The target is a type II toxin-antitoxin system YafQ family toxin from Verrucomicrobiota.

Target sequence: MRRLVRTSQFKRDFKKRILIAADEVALADVLDRLVAGAPFEPRHRDHSVKGTRDRIRDCHVKSDLVLLYQIEGDIVILRRLGTHSDLFE

Starting nanobody, numbered sequentially along the chain: QVQLVESGGGLVRTGGSLRLSCAASGSNLFIKEVKWYRQAPGLQREWIATIPLSRPPKYASSVEGRFTGSRENEETVYLYLNNLEPEDTAVYYCEVQGLLSSGTYWGQGTQVTVSS

Co-folded model of the target and the binder:
């Protein structure tokens, strides 16, 4: 089982975002899969982020809620959380 | 392992204000919901507030309008105590439910004393 580690930017992203109950459930599912090393579903569209090191990944928690993360051994580093616009524009 | 700490208690005059904090640390702990309780000497523990992750907080009628809960982030929740009265004197506890865990966690409490 992996451990979750949060970056300072992730904490700031999380603080300013108000999650509805459906977002909480979806986020918990994604985090549980990362901790357990379980595969994602197609709807998560898990993929590498271009233009940086291949180790940063993009996961769609919901259609307009994106988690940027990185796996380092038994650690999952949570980097960013927000809309595609917040994170890439 | 999970570490849960209440803090911010102290001695204040009637009409004064305090900010209590409930801070959780742990490898996979996200705060989903915090409930605040208090226990005055010789009395039973009393629920006073529920502060969920995304829904509006709820308050006991005895404190509504005077106490305000807010979420700082996934690890810390505050309870602002305003217009304090001597009957608010108690040990204040937070009970934390994690997003990824079915268990709940309690702190050791923080003392609030309101002088007349």
């Amino acid at each position: 089982m992996r451990r979750l580690v949060r970056t300072s930017q992730f904490k700031r992203d999380f603080k300013k975002r108000i999650l509805i109950a459906a977002d909480e459930v979806a986020l918990a599912d994604v985090l549980d899969r990362l901790v357990a090393g379980a595969p994602f579903e197609p709807r998560h569209r898990d993929h590498s982020v271009k233009g940086t090191r291949d180790r940063i990944r993009d996961c769609h928690v919901k259609s307009d809620l994106v988690l940027l993360y990185q796996i380092e051994g038994d650690i999952v580093i949570l980097r960013r959380l927000g809309t595609h616009s917040d994170l890439f524009e | 392992q999970v570490q849960l700490v209440e803090s911010g208690g102290g001695l204040v005059r009637t009409g004064g204000s305090l900010r209590l904090s409930c801070a959780a640390s742990g490898s996979n702990l996200f705060i989903k919901e915090v409930k605040w309780y208090r226990q005055a000497p010789g009395l039973q523990r009393e629920w006073i507030a529920t502060i969920p992750l995304s829904r509006p907080p709820k308050y006991a009628s005895s404190v509504e309008g005077r106490f305000t809960g807010s979420r700082e982030n996934e690890e810390t929740v505050y309870l602002y105590l305003n217009n304090l009265e001597p009957e608010d004197t108690a040990v204040y506890y937070c009970e934390v439910q994690g997003l990824l865990s079915s268990g709940t966690y309690w702190g050791q409490g923080t003392q609030v004393t309101v002088s007349s």

All structures and binding outcomes here are computational predictions, not laboratory measurements.

## Mutant 1: N28Y

The starting nanobody is the first baseline. Its N28, in CDR1, hydrogen bonds to the backbone of target L4 and is changed to tyrosine. The mutant is expected to be a weaker binder and is not kept. The model cannot place it reliably on the target, perhaps because a large ring cannot stand in for the short amide in this loop.

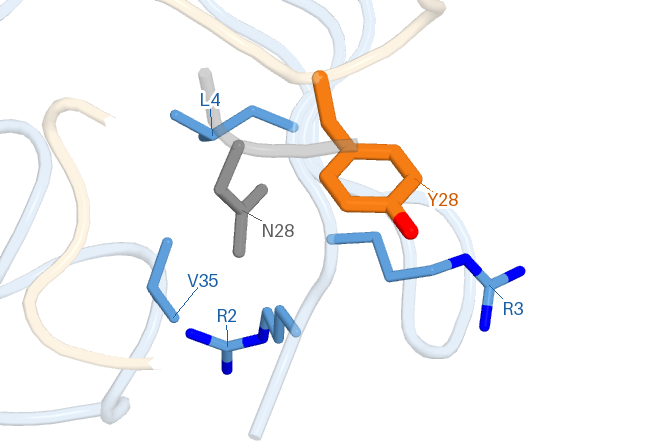
N28Y beside target R2, R3, L4 and V35, with the old side chain in gray, the new one in orange and target residues in blue. Here and below, any dashes link polar atoms that lie close in one sampled model; the text follows the consensus of the predictions, so the two can differ.

## Mutant 2: N28M and L100F

N28M replaces the same amide with a flexible, nonpolar chain, while L100F enlarges a CDR3 leucine that rests against target A28 and L31. Predicted affinity falls, and the baseline stands. The binding geometry becomes uncertain. A lost hydrogen bond or crowding against the target helix could be responsible, but the two changes cannot be separated.

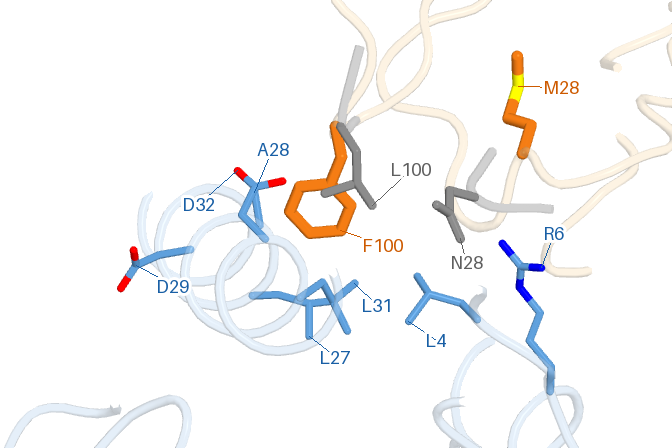
N28M and L100F, overlaid on the baseline pose, near target L4, R6, A28 and L31.

## Mutant 3: N28Q

N28Q keeps the amide that bonds to the target L4 backbone but extends it by a methylene group. By the model, this mutant is less likely to bind, so it is dropped. No dependable pose emerges, which suggests that the reach of the amide matters as well as its chemistry.

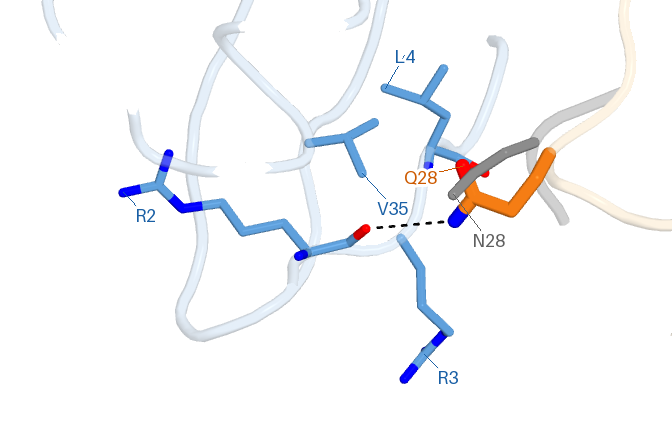
N28Q near target R2, R3, L4 and V35.

## Mutant 4: N28I and K32R

N28I puts a branched hydrocarbon in place of the hydrogen bond to target L4, and K32R alters a CDR1 lysine that only grazes target E24. The pair is expected to give a weaker binder and is discarded. Its position on the target is unresolved. Arginine preserves the charge, so earlier results make position 28 the likelier cause, though neither change is tested alone.

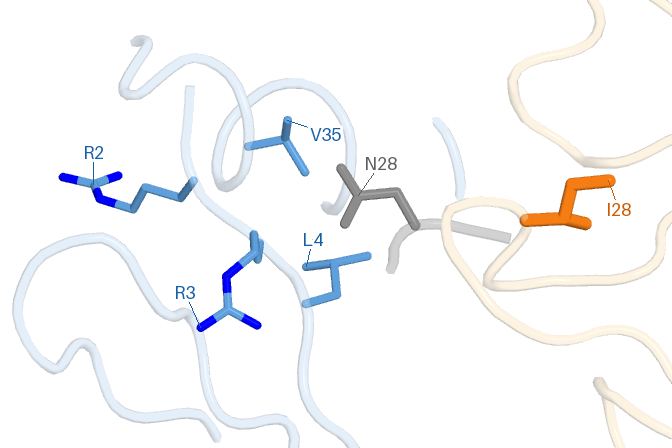
N28I, overlaid on the baseline pose, near target R2, R3, L4 and V35.

## Mutant 5: N28I and L29V

N28I now accompanies L29V, which shortens the neighboring CDR1 residue, whose backbone hydrogen bonds to target R6. Predicted affinity falls, and neither change is kept. The model again finds no reliable arrangement. Besides removing the amide, these adjacent beta-branched residues may restrict the shape of the loop.

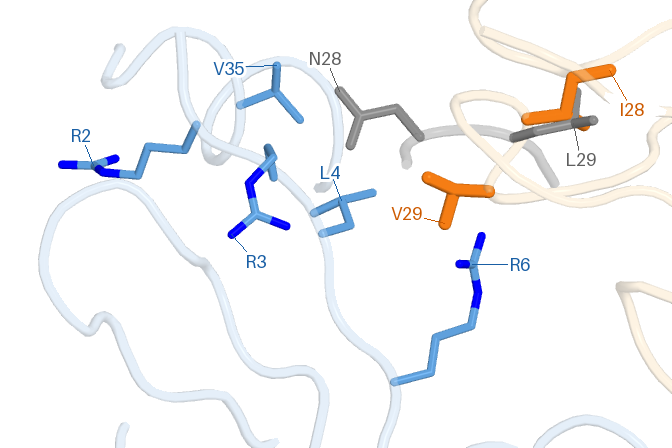
N28I and L29V, overlaid on the baseline pose, near target R3, L4 and R6.

## Mutant 6: R55S

R55, in CDR2, only brushes target A21 and is changed to serine. Predicted affinity is about the same, and the baseline retains arginine. S55 makes no consistent contact. Elsewhere, binder S27 gains a backbone hydrogen bond to target R6, and binder F30 and L53 reach target L4 and L19, respectively, while binder S54 loses its bond to the L19 backbone. Position 55 appears peripheral.

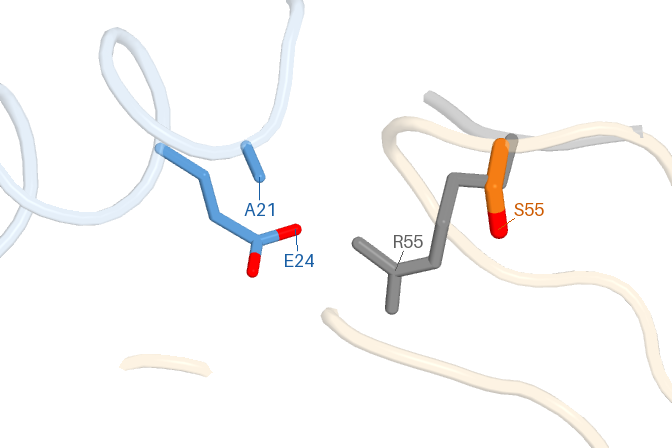
R55S near target A21 and E24.

## Mutant 7: L29Q and L53R

L29Q places a polar side chain on the residue whose backbone binds target R6. L53R adds charge to a CDR2 position that lies against target F14 and E24. The model rates this mutant less likely to bind, and it is set aside. Its pose is uncertain. Arginine might pair with E24, but it could also spoil the nonpolar contact with F14, and the glutamine may contribute too.

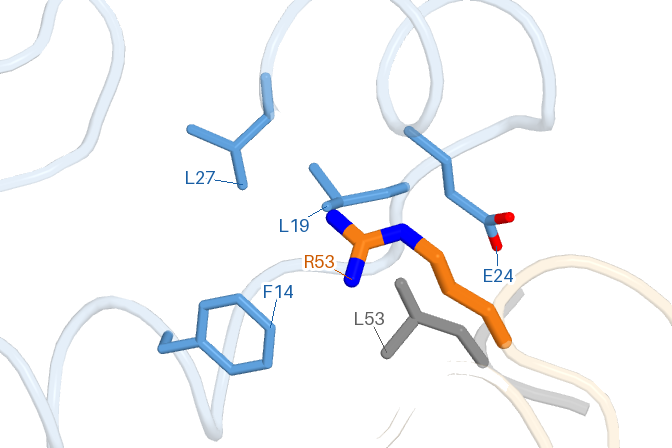
L53R, overlaid on the baseline pose, near target F14, L19, E24 and L27.

## Mutant 8: N28F

N28F exchanges the amide bonded to target L4 for an aromatic ring with no polar group. A weaker binder is expected, so the baseline holds. As with tyrosine, the complex is poorly defined, suggesting that the trouble in mutant 1 does not come simply from the hydroxyl.

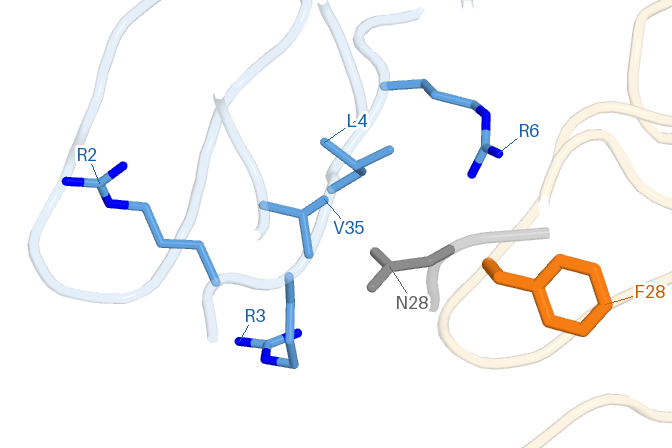
N28F, overlaid on the baseline pose, near target R2, L4, R6 and V35.

## Mutant 9: L29A

L29A trims to a methyl group the CDR1 residue that holds target R6 through its backbone. Predicted affinity is essentially unchanged, and the change is not adopted here. A29 keeps the hydrogen bond, so the leucine side chain seems dispensable. Binder F30 loses contact with target R6 and L78, and binder S54 loses its bond to the target L19 backbone, at no apparent net cost.

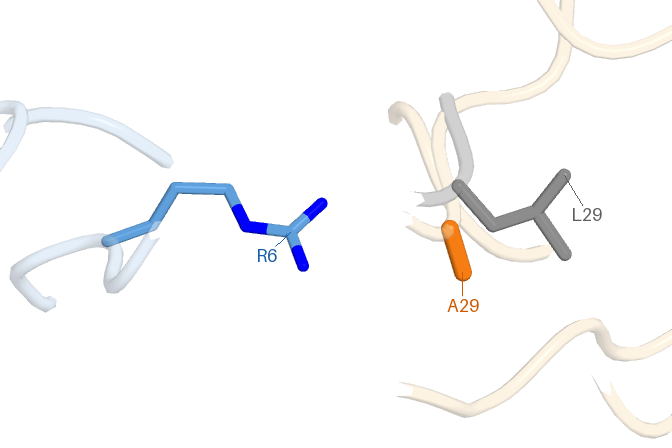
L29A beside target R6.

## Mutant 10: N28S

N28S offers a smaller polar side chain in place of the asparagine bonded to target L4. This mutant is less likely to bind, by the model, and is not retained. It has no trustworthy pose. Serine may be too short for the bond, and the starting loop appears to need asparagine's particular geometry.

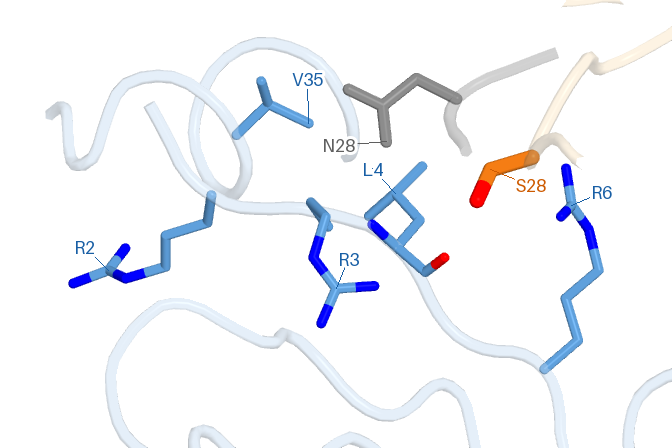
N28S, overlaid on the baseline pose, near target R2, R3, L4 and R6.

## Mutant 11: F30I

F30, in CDR1, sits against target R6, F10, F14, L31 and L78, and is changed to the smaller isoleucine. Predicted affinity rises, and this mutant becomes the baseline.

I30 keeps only the contacts with R6 and F14. Binder N28 gains a hydrogen bond to the target R2 backbone, and framework E74 meets target K11. Lost are the contact of binder S27 with target R3, the bond from binder R71 to the target R17 backbone, and the salt bridge from binder E72 to target K15. The smaller residue may let CDR1 settle better along the target strand, though the contacts alone do not explain the gain.

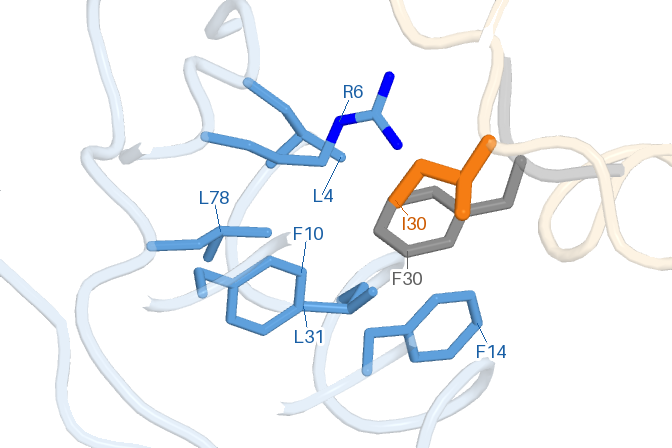
F30I among target L4, R6, F10, F14, L31 and L78.

## Mutant 12: N28Y

N28Y is now made alongside I30. In this baseline, N28 hydrogen bonds to the backbones of target R2 and L4 and also leans on L4. The mutant is expected to be a much weaker binder and is rejected. The model cannot settle on a pose, so I30 alone apparently does not let the ring replace the asparagine's bonds.

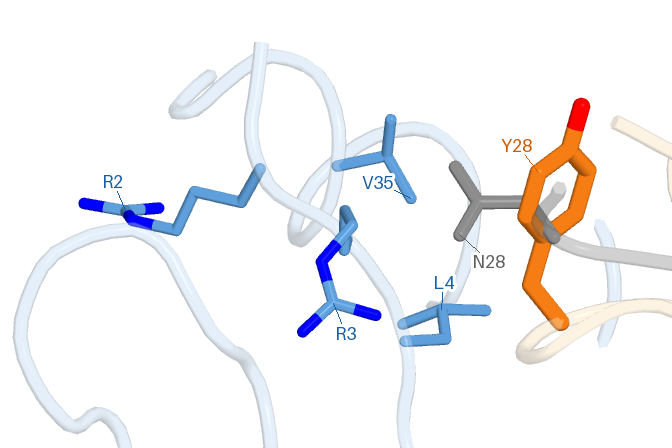
N28Y in the I30 background, near target R2, R3, L4 and V35.

## Mutant 13: L29A and L100V

Two binder leucines are shortened: L29, whose backbone binds target R6, and L100, which contacts target A28 and L31. The result is expected to be a stronger binder, and both changes enter the baseline.

A29 makes only slight contact with R6, while V100 keeps L31 and trades A28 for target L4. Binder S27 regains target R3, binder L53 reaches target L19, and the salt bridge from binder E72 to target K15 returns, although binder N28 loses its bond to target R2. Valine may fit better between the target's strand and helix, but this mutant cannot assign credit to either change.

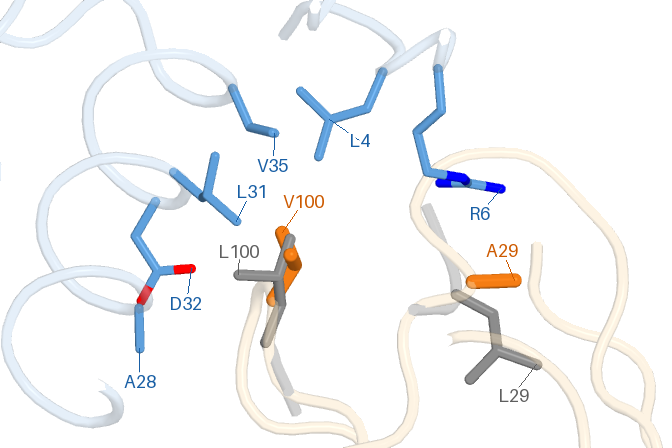
L29A and L100V near target L4, R6, A28 and L31.

## Mutant 14: A29Q and K32V

A29Q enlarges the residue that skims target R6, and K32V replaces a lysine now lying against target E24. Predicted affinity falls sharply, and the baseline is unchanged. No reliable complex is found. Valine removes a positive charge beside an acidic residue, and glutamine at 29 also features in mutant 7, so either could be responsible.

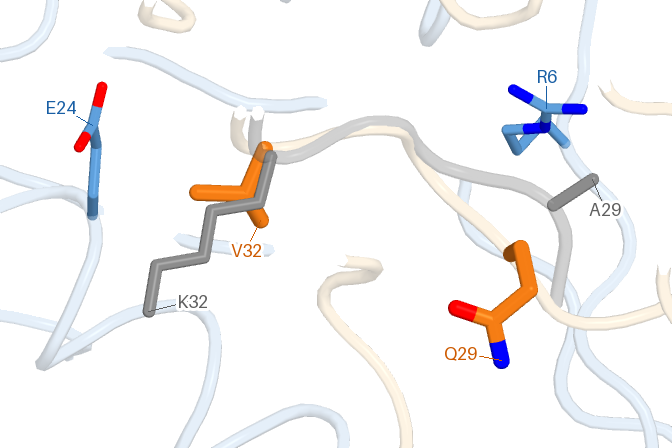
A29Q and K32V near target R6 and E24.

## Mutant 15: N28Y

N28Y is made in the baseline carrying A29, I30 and V100, where N28 touches target L4 and bonds to its backbone. By the model, this mutant is more likely to bind, and it becomes the baseline.

Y28 hydrogen bonds to the target R2 backbone and lies against target L4 and V35. Binder S27 gives up target R3 and takes over the bond to the L4 backbone. Only A29 and V100 distinguish this mutant from mutant 12, so one or both probably provide the room or loop shape that the ring needs.

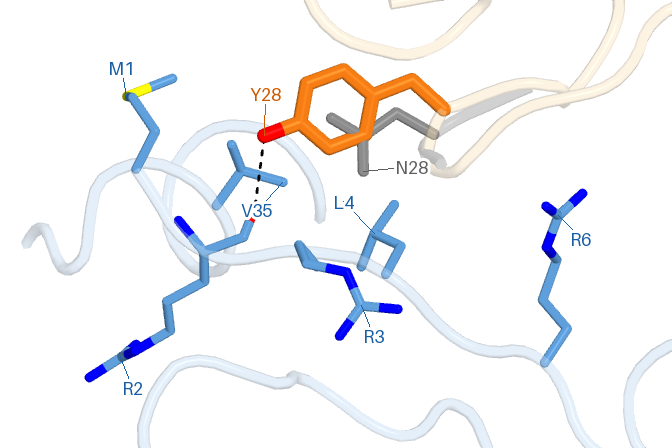
N28Y in the A29, I30 and V100 background, near target R2, L4 and V35.

## Mutant 16: V100L

V100L restores the original CDR3 leucine in place of the valine touching target L4 and L31. Predicted affinity falls steeply, so valine stays. L100 keeps L31 but shifts from L4 back to target A28. Binder S101 loses its backbone hydrogen bond to target D32, and a new salt bridge from binder E74 to target K11 does not compensate. This isolates the value of V100 in this background, where the longer leucine probably displaces CDR3.

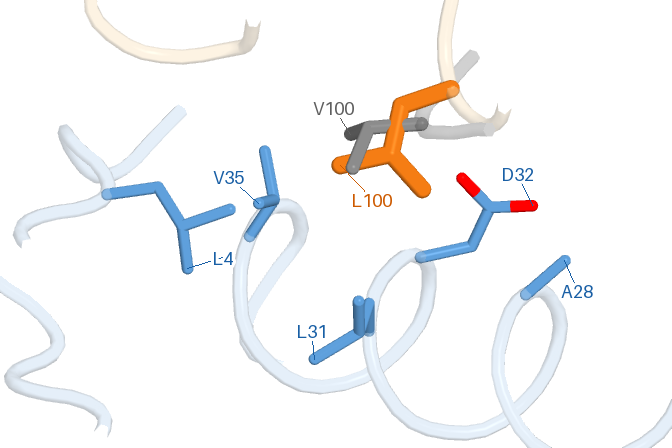
V100L near target L4, A28, L31 and D32.

## Mutant 17: P52S

P52, in CDR2, has no persistent contact with the target and is changed to serine. The mutant is expected to bind about as well as the baseline, which keeps proline. S52 also stays clear of the target, and the ring's rigidity seems to matter little.

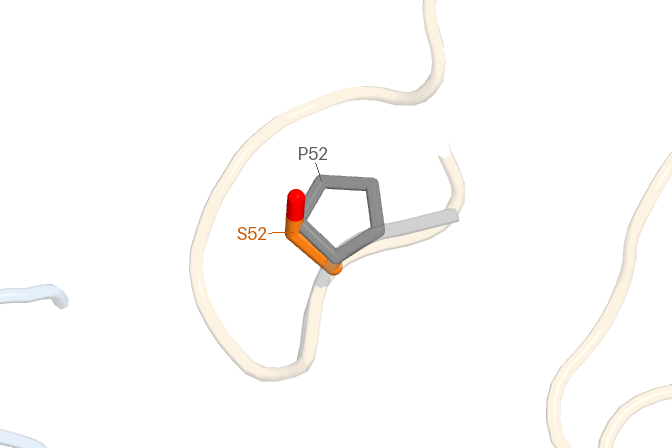
P52S, with no target residue close enough to be drawn.

## Final design and target preferences

The best design is mutant 15, carrying N28Y, L29A, F30I and L100V. It is expected to be a much stronger binder than the starting nanobody, and its interface is modelled with confidence.

Final sequence: QVQLVESGGGLVRTGGSLRLSCAASGSYAIIKEVKWYRQAPGLQREWIATIPLSRPPKYASSVEGRFTGSRENEETVYLYLNNLEPEDTAVYYCEVQGLVSSGTYWGQGTQVTVSS

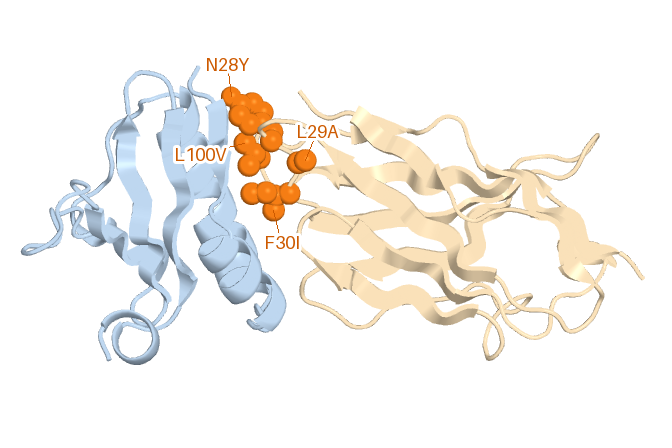
The final complex, with the target in pale blue, the binder in pale orange and side chains that differ from the start as orange spheres.

The predictions favor a CDR1 that hydrogen bonds along the target's N-terminal segment, with binder G26, S27 and A29 engaging target R6, S27 also engaging L4, and Y28 reaching R2. They favor compact nonpolar side chains nearby: binder I30 against target R6 and F14, and binder V100 against target L4 and L31. Tyrosine at binder position 28 covers target L4 and V35, but is favored only in the background with A29 and V100. With the original leucines, every replacement tried for N28 lowers predicted affinity.

The rest of the modelled interface matches the target's local chemistry, although these contacts are not tested one by one. Binder L53 covers target F14 and L19, and binder L99 covers target L27 and A28. Acidic framework residues E72, E74 and E75 pair with the basic patch of target R6, K11 and K15. Target E24 takes a salt bridge from binder K32 and a hydrogen bond from binder S54, while target D32 bonds to the backbone of binder S101.

The predictions argue against returning to phenylalanine at binder position 30 or leucine at 100. Q29, V32, R53 and F100 also warrant caution, though each is tested only together with another change. Serine at binder position 52 or 55 makes little predicted difference.